# A nanobody against acyl carrier protein

The surface this nanobody covers on acyl carrier protein from Pseudomonadota is a hydrophobic patch, built from helices and neighbouring loops, with acidic side chains along one edge. All structures and binding outcomes here are computational estimates, and none has been measured.

Target sequence: METLNSVKAILGTTLHLGDRIESLTPDSQLLGAIPELDSMAVVSLITSLEEHYGFAIDDDEISADTFATLGSLVDFVDRKLAS

Starting nanobody: DVQLVESGGGLVQPGGSLRLSCAASGFTFSSYTMGWFRQAPGKEREFIGAISGSGGSTYYAISERGRFTISRDNSKNTLYLQMNSLRPEDTAVYYCAAANFDGVYPSLSFLYQYWGQGTLVTVSS

Predicted starting complex, target first:
Amino acid sequence: METLNSVKAILGTTLHLGDRIESLTPDSQLLGAIPELDSMAVVSLITSLEEHYGFAIDDDEISADTFATLGSLVDFVDRKLAS
Amino acid sequence: DVQLVESGGGLVQPGGSLRLSCAASGFTFSSYTMGWFRQAPGKEREFIGAISGSGGSTYYAISERGRFTISRDNSKNTLYLQMNSLRPEDTAVYYCAAANFDGVYPSLSFLYQYWGQGTLVTVSS
């Protein structure tokens, strides 16, 4: 999946996860489960997604649910790309 | 230990005004974006507004229509919410919250690290 692989790469770079990123699947929990994903990391991740894909993310488009799992984050990106 | 303590809540008549305070301790207050949120019974927590650590930037929910003013006094480690033209729909528990980041996405409650216990505001005849 192109989106899955791109989002995983961005996540791994933003959080400095190294090889740990390779074990993540769409069911893997993110917010609350990965200690590196704190408030500042979420902001950095949003910025990186905007830069990579060339879209803008408004705060009313995202919530904690957006970052609950890798799958929910990928689904959000797919929705942004389809709009 | 980080503490945020809201005060100033109470009973007020429709059309009235109320000023809430949030006393902060246990962190470098001027480095934190501070926000006000509220939660009415049976409803989700709602963003009211936020103010940057320096006080130079303020952000308000679109629905506020200019009735509420956020300010801070970094010398007293205190955040304020001035509420005017109060209506019964403003009845809620009001919370202050703190986030250690620049004020990007200030309405996202999940980004706030510290929360007060809340102060009840009741607007009723």
């Amino acid at each position: 999946m192109e989106t899955l692989n791109s989002v995983k790469a961005i996540l791994g770079t933003t959080l400095h996860l190294g090889d740990r990123i390779e074990s993540l699947t769409p069911d893997s929990q993110l917010l609350g489960a990965i200690p590196e994903l704190d408030s500042m990391a979420v902001v950095s991740l949003i910025t990186s997604l905007e830069e990579h894909y060339g879209f803008a993310i408004d705060d009313d488009e995202i919530s904690a649910d957006t970052f609950a799992t890798l799958g929910s984050l990928v689904d959000f990106v797919d929705r942004k790309l389809a709009s | 230990d980080v503490q945020l303590v809201e005060s100033g809540g109470g009973l007020v008549q429709p059309g009235g005004s109320l000023r809430l305070s949030c006393a902060a301790s246990g962190f470098t207050f001027s480095s934190y974006t501070m926000g006000w949120f509220r939660q009415a019974p049976g409803k989700e927590r709602e963003f009211i507004g936020a103010i940057s650590g320096s006080g130079g930037s303020t952000y308000y929910a679109i629905s506020e229509r200019g009735r509420f003013t956020i300010s801070r006094d970094n010398s007293k480690n205190t955040l304020y919410l001035q509420m005017n033209s109060l209506r019964p729909e403003d009845t809620a528990v009001y919370y202050c919250a703190a986030a250690n980041f620049d004020g990007v996405y200030p309405s996202l409650s999940f980004l706030y690290q510290y929360w007060g216990q809340g102060t009840l505001v009741t607007v009723s005849s």

Numbering is sequential along each chain. Residues numbered 100 to 111 belong to the binder's CDR3 loop, and all lower numbers refer to the target.

At the start, binder Val104 rests on target Val43. Tyr105 lies against Ile46 and Asp59 and hydrogen-bonds to Glu50 and the Ile57 backbone. Ser107 hydrogen-bonds to Asp59, while Leu108, Phe110 and Leu111 supply nonpolar packing. Each mutant is built on the running best and compared with it, and its mutations carry forward only where stated.

## The leucines and their neighbours

Val104Ala/Leu108Ile is predicted to bind worse. In the running best, Val104 covers target Val43 and Leu108 sits against Asp59 and Ile62. The mutant cannot be placed reliably, so its contacts are unknown. Either the shorter reach of alanine or the different shape of isoleucine could loosen the fit.

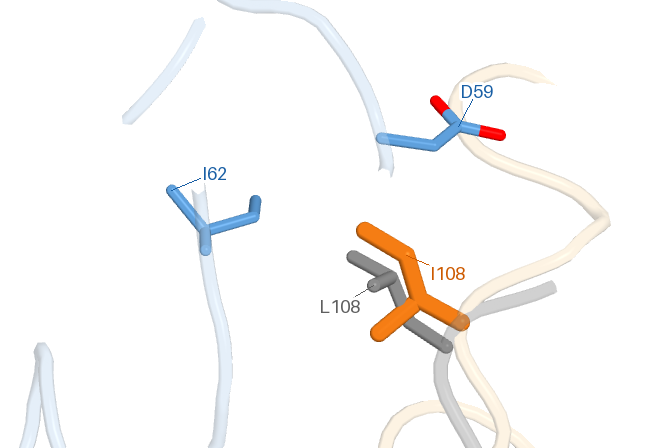
Leu108Ile beside target Asp59 and Ile62, with the old side chain gray, the new one orange and target residues blue. These views use one predicted model apiece and draw its polar contacts as dashes; the text follows the consensus of the predictions, so the two can differ.

Leu111Phe gives a large predicted loss. Leu111 nestles against target Ser39 and Val42, and its backbone hydrogen-bonds to Ser39. With phenylalanine, no dependable complex emerges. Both side chains are hydrophobic, so this spot on the helix probably selects for shape as well.

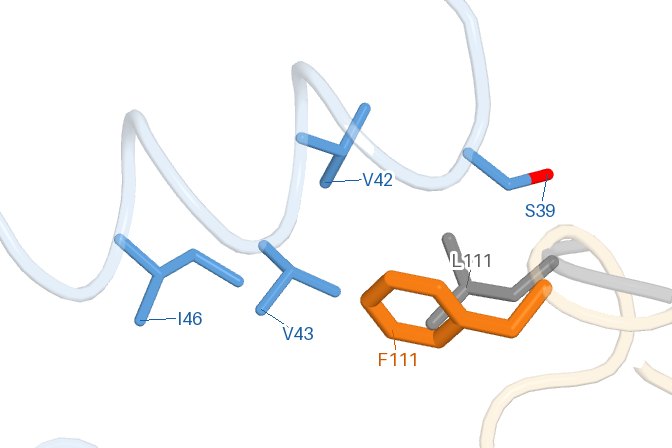
Leu111Phe with target Ser39, Val42, Val43 and Ile46.

With Leu108Ala/Leu111Ser, computed binding goes down sharply. One leucine covers target Asp59 and Ile62, the other Ser39 and Val42. The mutant's placement is uncertain, but two such small replacements would likely bury much less nonpolar surface.

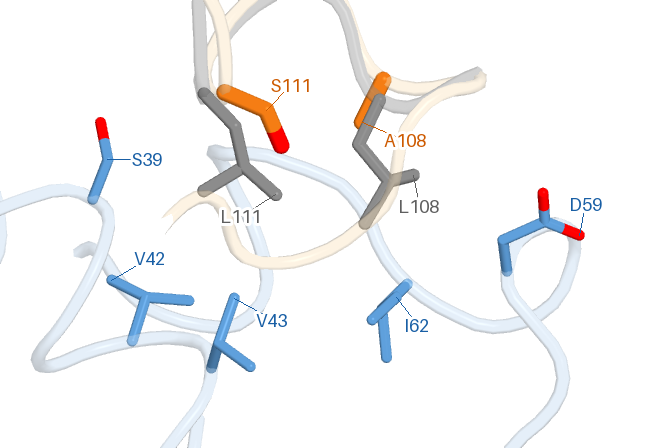
Leu108Ala/Leu111Ser overlaid on the earlier pose, with target Ser39, Val42, Asp59 and Ile62.

Val104Phe/Leu108Val leaves predicted binding about unchanged, and the running best stays. Phe104 meets target Val43 as valine does, Val108 keeps the contacts with Asp59 and Ile62, and binder Ser107 adds a backbone hydrogen bond to Asp59. Both positions seem to allow some variation, although opposing effects could be cancelling.

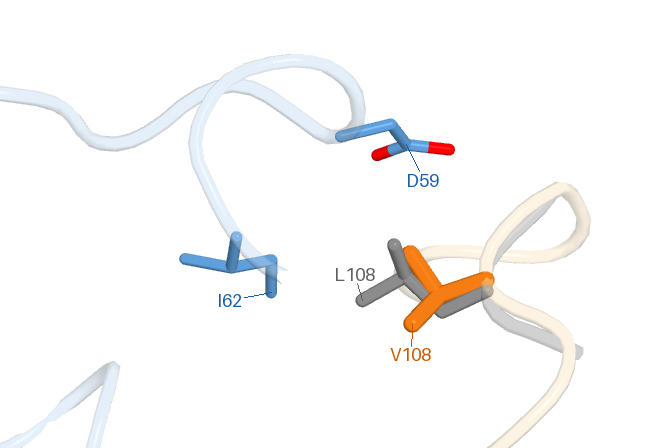
Leu108Val beside target Asp59 and Ile62.

Ser107Asp/Leu111Asn is predicted to diminish binding greatly. The original residues provide a hydrogen bond to target Asp59 and packing on Ser39 and Val42, and the mutant yields no trustworthy structure. Aspartate may be repelled by Asp59, and polar asparagine is probably a poor partner for Val42.

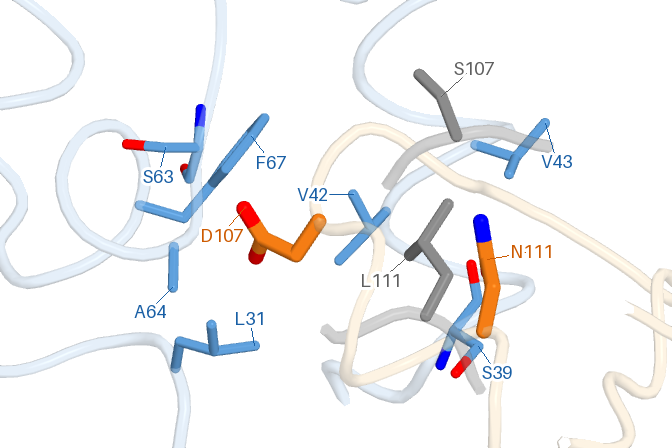
Ser107Asp/Leu111Asn overlaid on the earlier pose, with target Ser39, Val42, Ser63 and Phe67.

## The hydrophobic patch and its acidic edge

Phe101His/Phe110Val is predicted to bind far worse. Phe101 only grazes target Ser39 and Met40, whereas Phe110 spreads across Leu31, Val42, Ser63, Ala64 and Phe67. The new contacts cannot be assigned. Losing the more embedded ring is the likelier cause, though the pair does not separate the two.

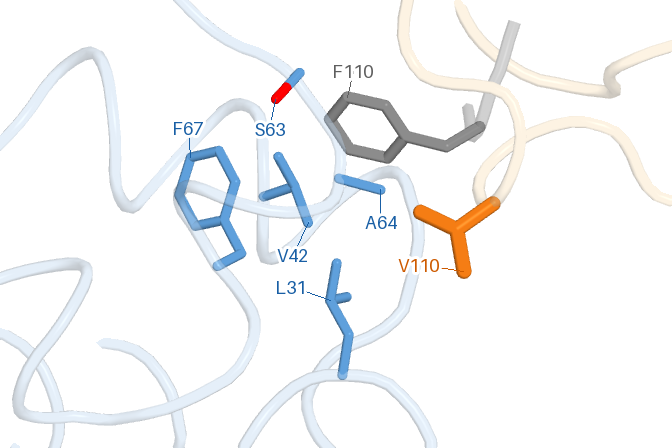
Phe110Val among target Leu31, Val42, Ser63, Ala64 and Phe67.

Tyr105Arg brings a predicted gain and becomes the running best. Arginine retains tyrosine's packing on target Ile46 and Asp59 and its hydrogen bond to the Ile57 backbone. Where tyrosine offers Glu50 a hydrogen bond, arginine forms salt bridges with both Glu50 and Asp59. This charge pairing probably explains the gain, with the long aliphatic stem standing in for the ring. Elsewhere, binder Phe101 settles onto Met40 and Phe110 loses contact with Leu31.

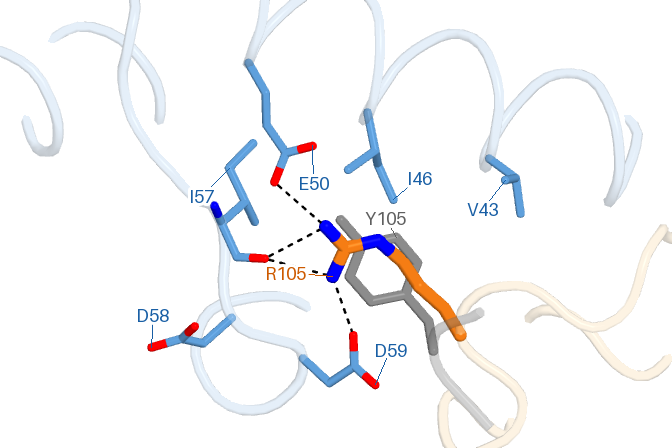
Tyr105Arg with target Ile46, Glu50, Ile57 and Asp59.

With Ser107Thr/Leu108Phe, predicted binding is greatly reduced. Ser107 and Leu108 both engage target Asp59, and the leucine also touches Ile62. No convincing arrangement is found for the mutant. An extra methyl group and an aromatic ring may together crowd this target loop.

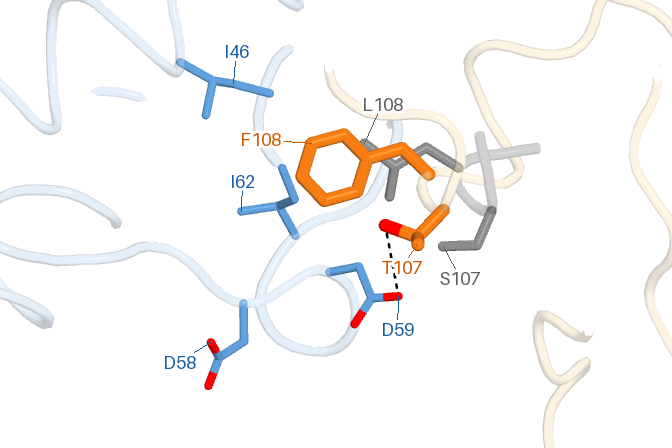
Ser107Thr/Leu108Phe near target Ile46, Asp58, Asp59 and Ile62.

## The Met40 rim and the Asp59 loop

Asn100Met/Phe101Leu is predicted to boost binding, and both mutations carry forward. Asn100 skims target Ser39 and Met40, while Met100 skims only Met40. Phe101 presses on Ser39, Met40 and Val43, which Leu101 only brushes. These lighter contacts do not explain the gain.

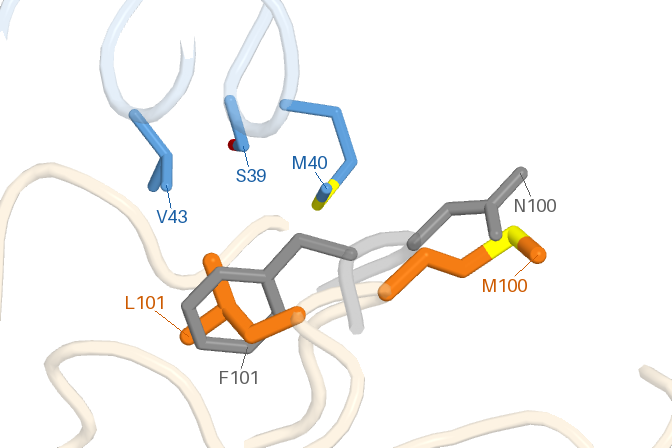
Asn100Met/Phe101Leu beside target Ser39, Met40 and Val43.

Met100Asp/Arg105Tyr produces a large predicted loss. Tyrosine keeps the contacts with target Ile46, Asp59 and the Ile57 backbone, but the salt bridges vanish and no hydrogen bond to Glu50 replaces them. Closer packing of Asp100 on Met40, and of Leu101 on Met40 and Val43, does not compensate. Removing a positive charge while adding a negative one plausibly suits this acidic target poorly.

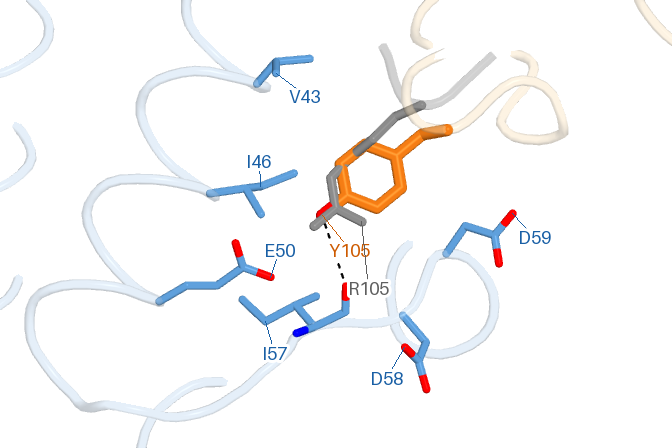
Arg105Tyr with target Ile46, Glu50, Ile57 and Asp59.

For Met100Gly/Leu108Phe, computed binding drops steeply. Met100 has only a glancing contact with target Met40, while Leu108 lies against Asp59 and Ile62. The mutant's position is unresolved. Phenylalanine at 108 again accompanies a large loss, which suggests crowding, but glycine could also make CDR3 too flexible.

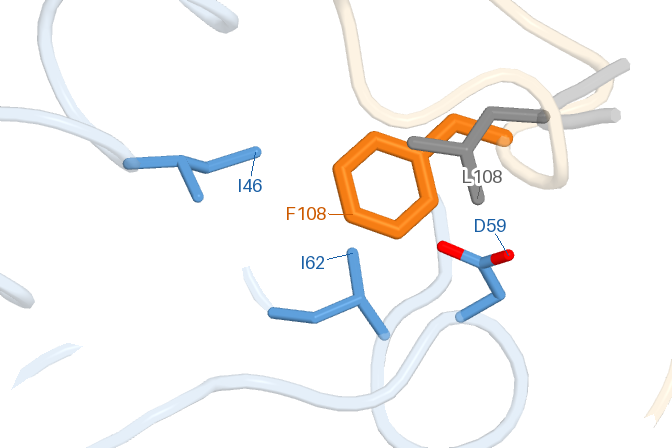
Leu108Phe near target Ile46, Asp59 and Ile62.

With Met100Val/Val104Asn, predicted binding is improved, and this mutant becomes the running best. Val100 lightly touches target Ser39 as well as Met40, and Asn104 rests on Val43 just as valine does. Such similar contacts offer no clear explanation, and neither mutation can be credited alone.

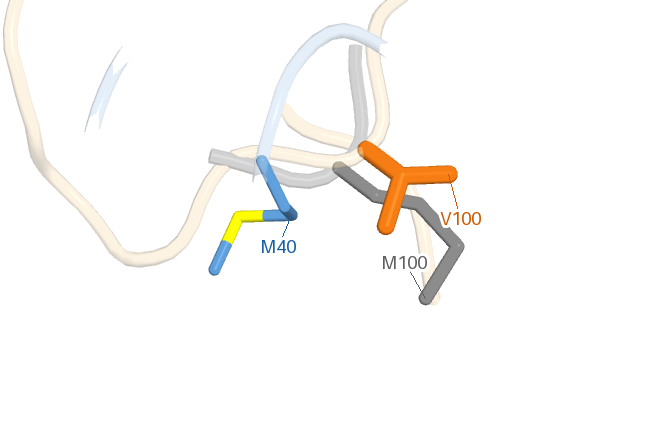
Met100Val beside target Met40.

## Across the patch from Val42 to Ile62

Phe110Val/Leu111Trp is predicted to bind much worse. Phe110 covers target Val42, Ser63, Ala64 and Phe67, with Leu111 alongside on Ser39 and Val42. The mutant has no well-defined placement. Shrinking one side chain while enlarging its neighbour may leave both a gap and a clash.

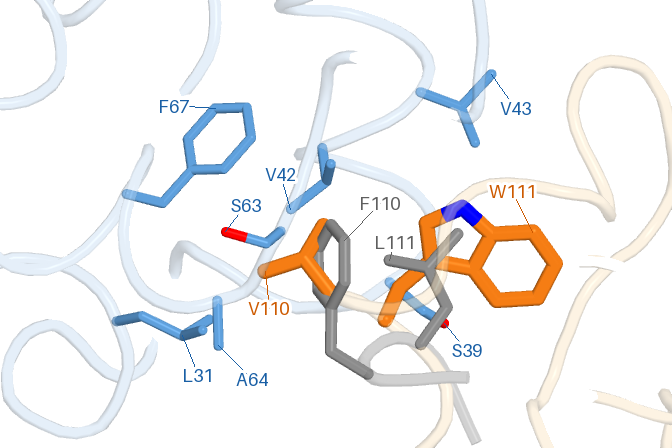
Phe110Val/Leu111Trp with target Ser39, Val42, Ala64 and Phe67.

Arg105Lys/Phe110Glu sends computed binding far down. Arg105 bridges target Glu50 and Asp59, and Phe110 occupies mostly nonpolar surroundings. Where their replacements sit is unclear. Lysine keeps the charge but lacks arginine's broad hydrogen-bonding head, and burying glutamate near Val42 and Phe67 is likely costly.

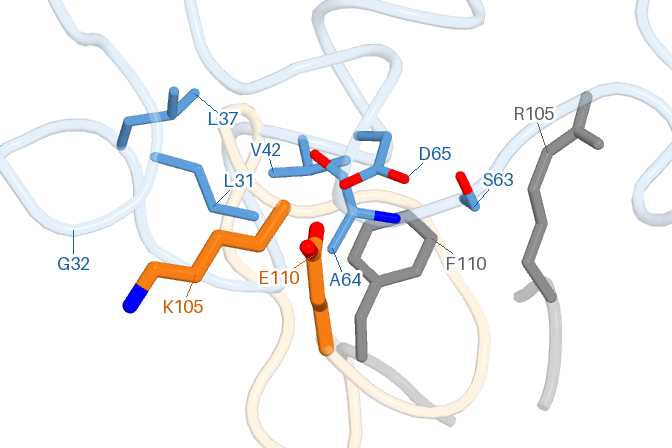
Arg105Lys/Phe110Glu overlaid on the earlier pose, with target Leu31, Val42, Ser63 and Ala64.

For Arg105Val/Leu111Thr, the predicted loss is large. No reliable model shows the new contacts, but valine cannot reproduce arginine's salt bridges to target Glu50 and Asp59. Threonine, shorter and more polar than leucine, probably also covers Ser39 and Val42 less well.

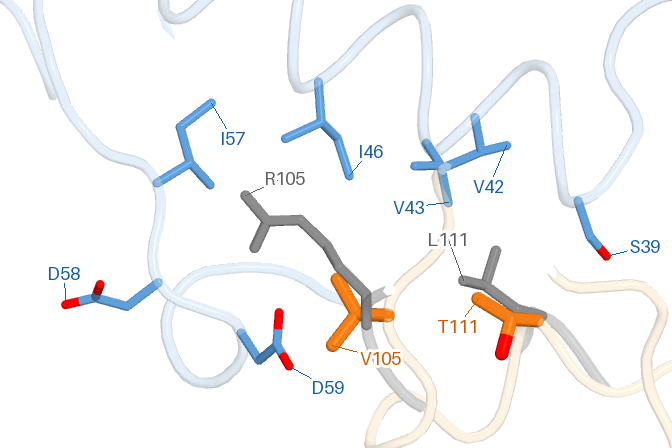
Arg105Val/Leu111Thr overlaid on the earlier pose, with target Ser39, Val42, Ile46 and Asp59.

Leu101His/Phe110Leu is predicted to diminish binding severely. Leu101 sits loosely by target Ser39, Met40 and Val43, while Phe110 is seated against Val42, Ser63, Ala64 and Phe67. The mutant's geometry is uncertain. Leucine may be unable to replace a broad, flat ring, although histidine at 101 could contribute.

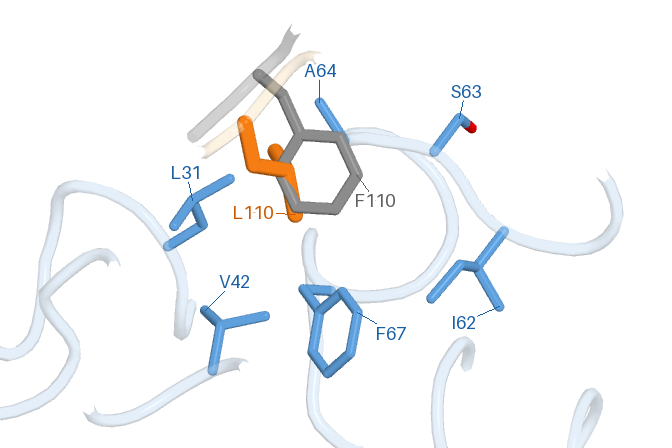
Phe110Leu among target Val42, Ile62, Ser63, Ala64 and Phe67.

With Val100Gly/Leu108Arg, predicted binding is strongly reduced. Val100 is peripheral, near target Ser39 and Met40, and Leu108 contacts Asp59 and Ile62. The mutant finds no clear docking position. Despite the nearby acid, arginine may be too long and polar to lie on Ile62, and glycine may again loosen the loop.

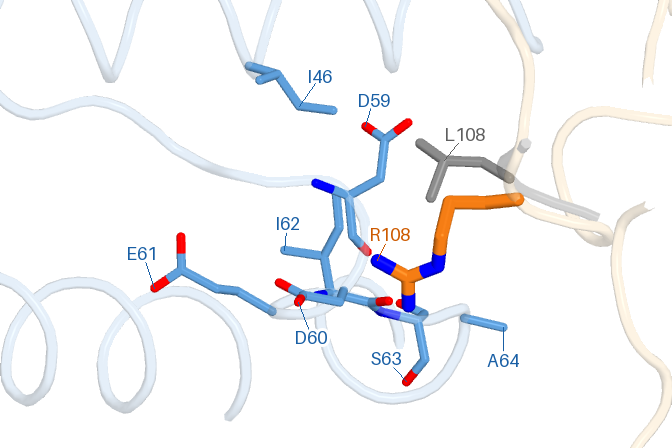
Leu108Arg overlaid on the earlier pose, with target Ile46, Asp59, Glu61 and Ile62.

Leu108Thr/Phe110Pro is predicted to bind far worse. The original pair spans the target from Asp59 and Ile62 to Val42 and Phe67, and no credible complex is obtained for the replacements. Both reduce nonpolar bulk, and proline may also distort the CDR3 backbone.

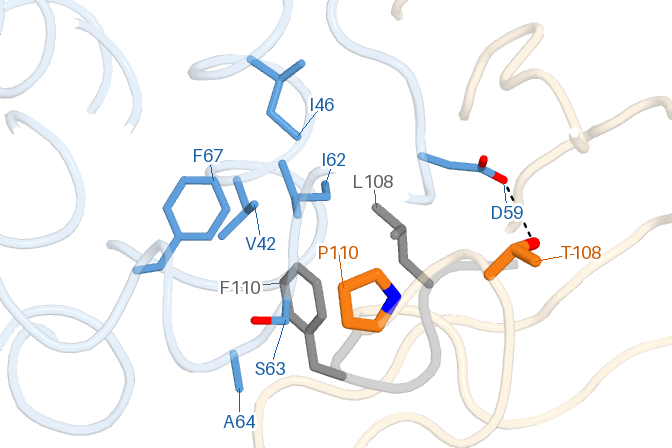
Leu108Thr/Phe110Pro with target Val42, Asp59, Ile62 and Phe67.

## The whole interface

The best design overall carries Asn100Val/Phe101Leu/Val104Asn/Tyr105Arg. It is predicted to bind far better than the start, with moderate confidence in the modelled interface.

Final nanobody: DVQLVESGGGLVQPGGSLRLSCAASGFTFSSYTMGWFRQAPGKEREFIGAISGSGGSTYYAISERGRFTISRDNSKNTLYLQMNSLRPEDTAVYYCAAAVLDGNRPSLSFLYQYWGQGTLVTVSS

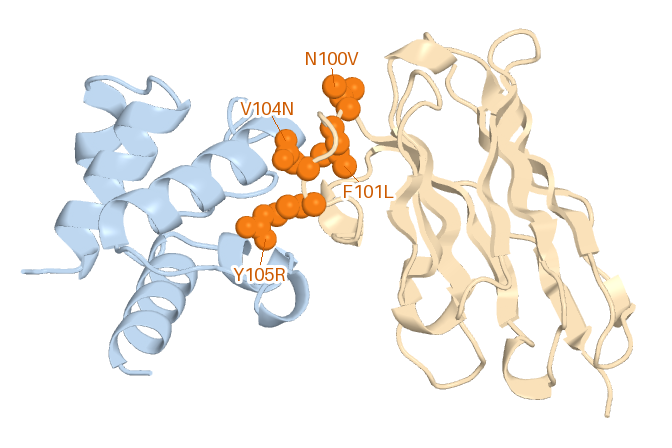
The final complex, with the target pale blue, the binder pale orange and side chains that differ from the start as orange spheres.

The predictions favor an interface carried by binder positions 105, 108, 110 and 111. At 105, they favor arginine, which lies on target Ile46 and pairs with Glu50 and Asp59. At 108, they favor a medium aliphatic side chain against Ile62: leucine, or possibly valine. Phenylalanine at 110 covers Val42, Ser63, Ala64 and Phe67, and leucine at 111 fits against Ser39 and Val42. A small serine at 107 supports them by hydrogen-bonding to Asp59. Only the preferences at 105 and 111 rest on single mutations, and the others are inferred from pairs.

The rim appears more permissive. Binder positions 100, 101 and 104 each accept more than one side chain near target Met40 and Val43, and the unchanged Asp102 rests on Met40 in the final model.

The predictions argue against replacing Phe110 or Leu111, even with other hydrophobic residues, and against very small, aromatic or polar side chains at 108. They also caution against giving up Arg105, adding acids at 100 or 107, or placing glycine at 100.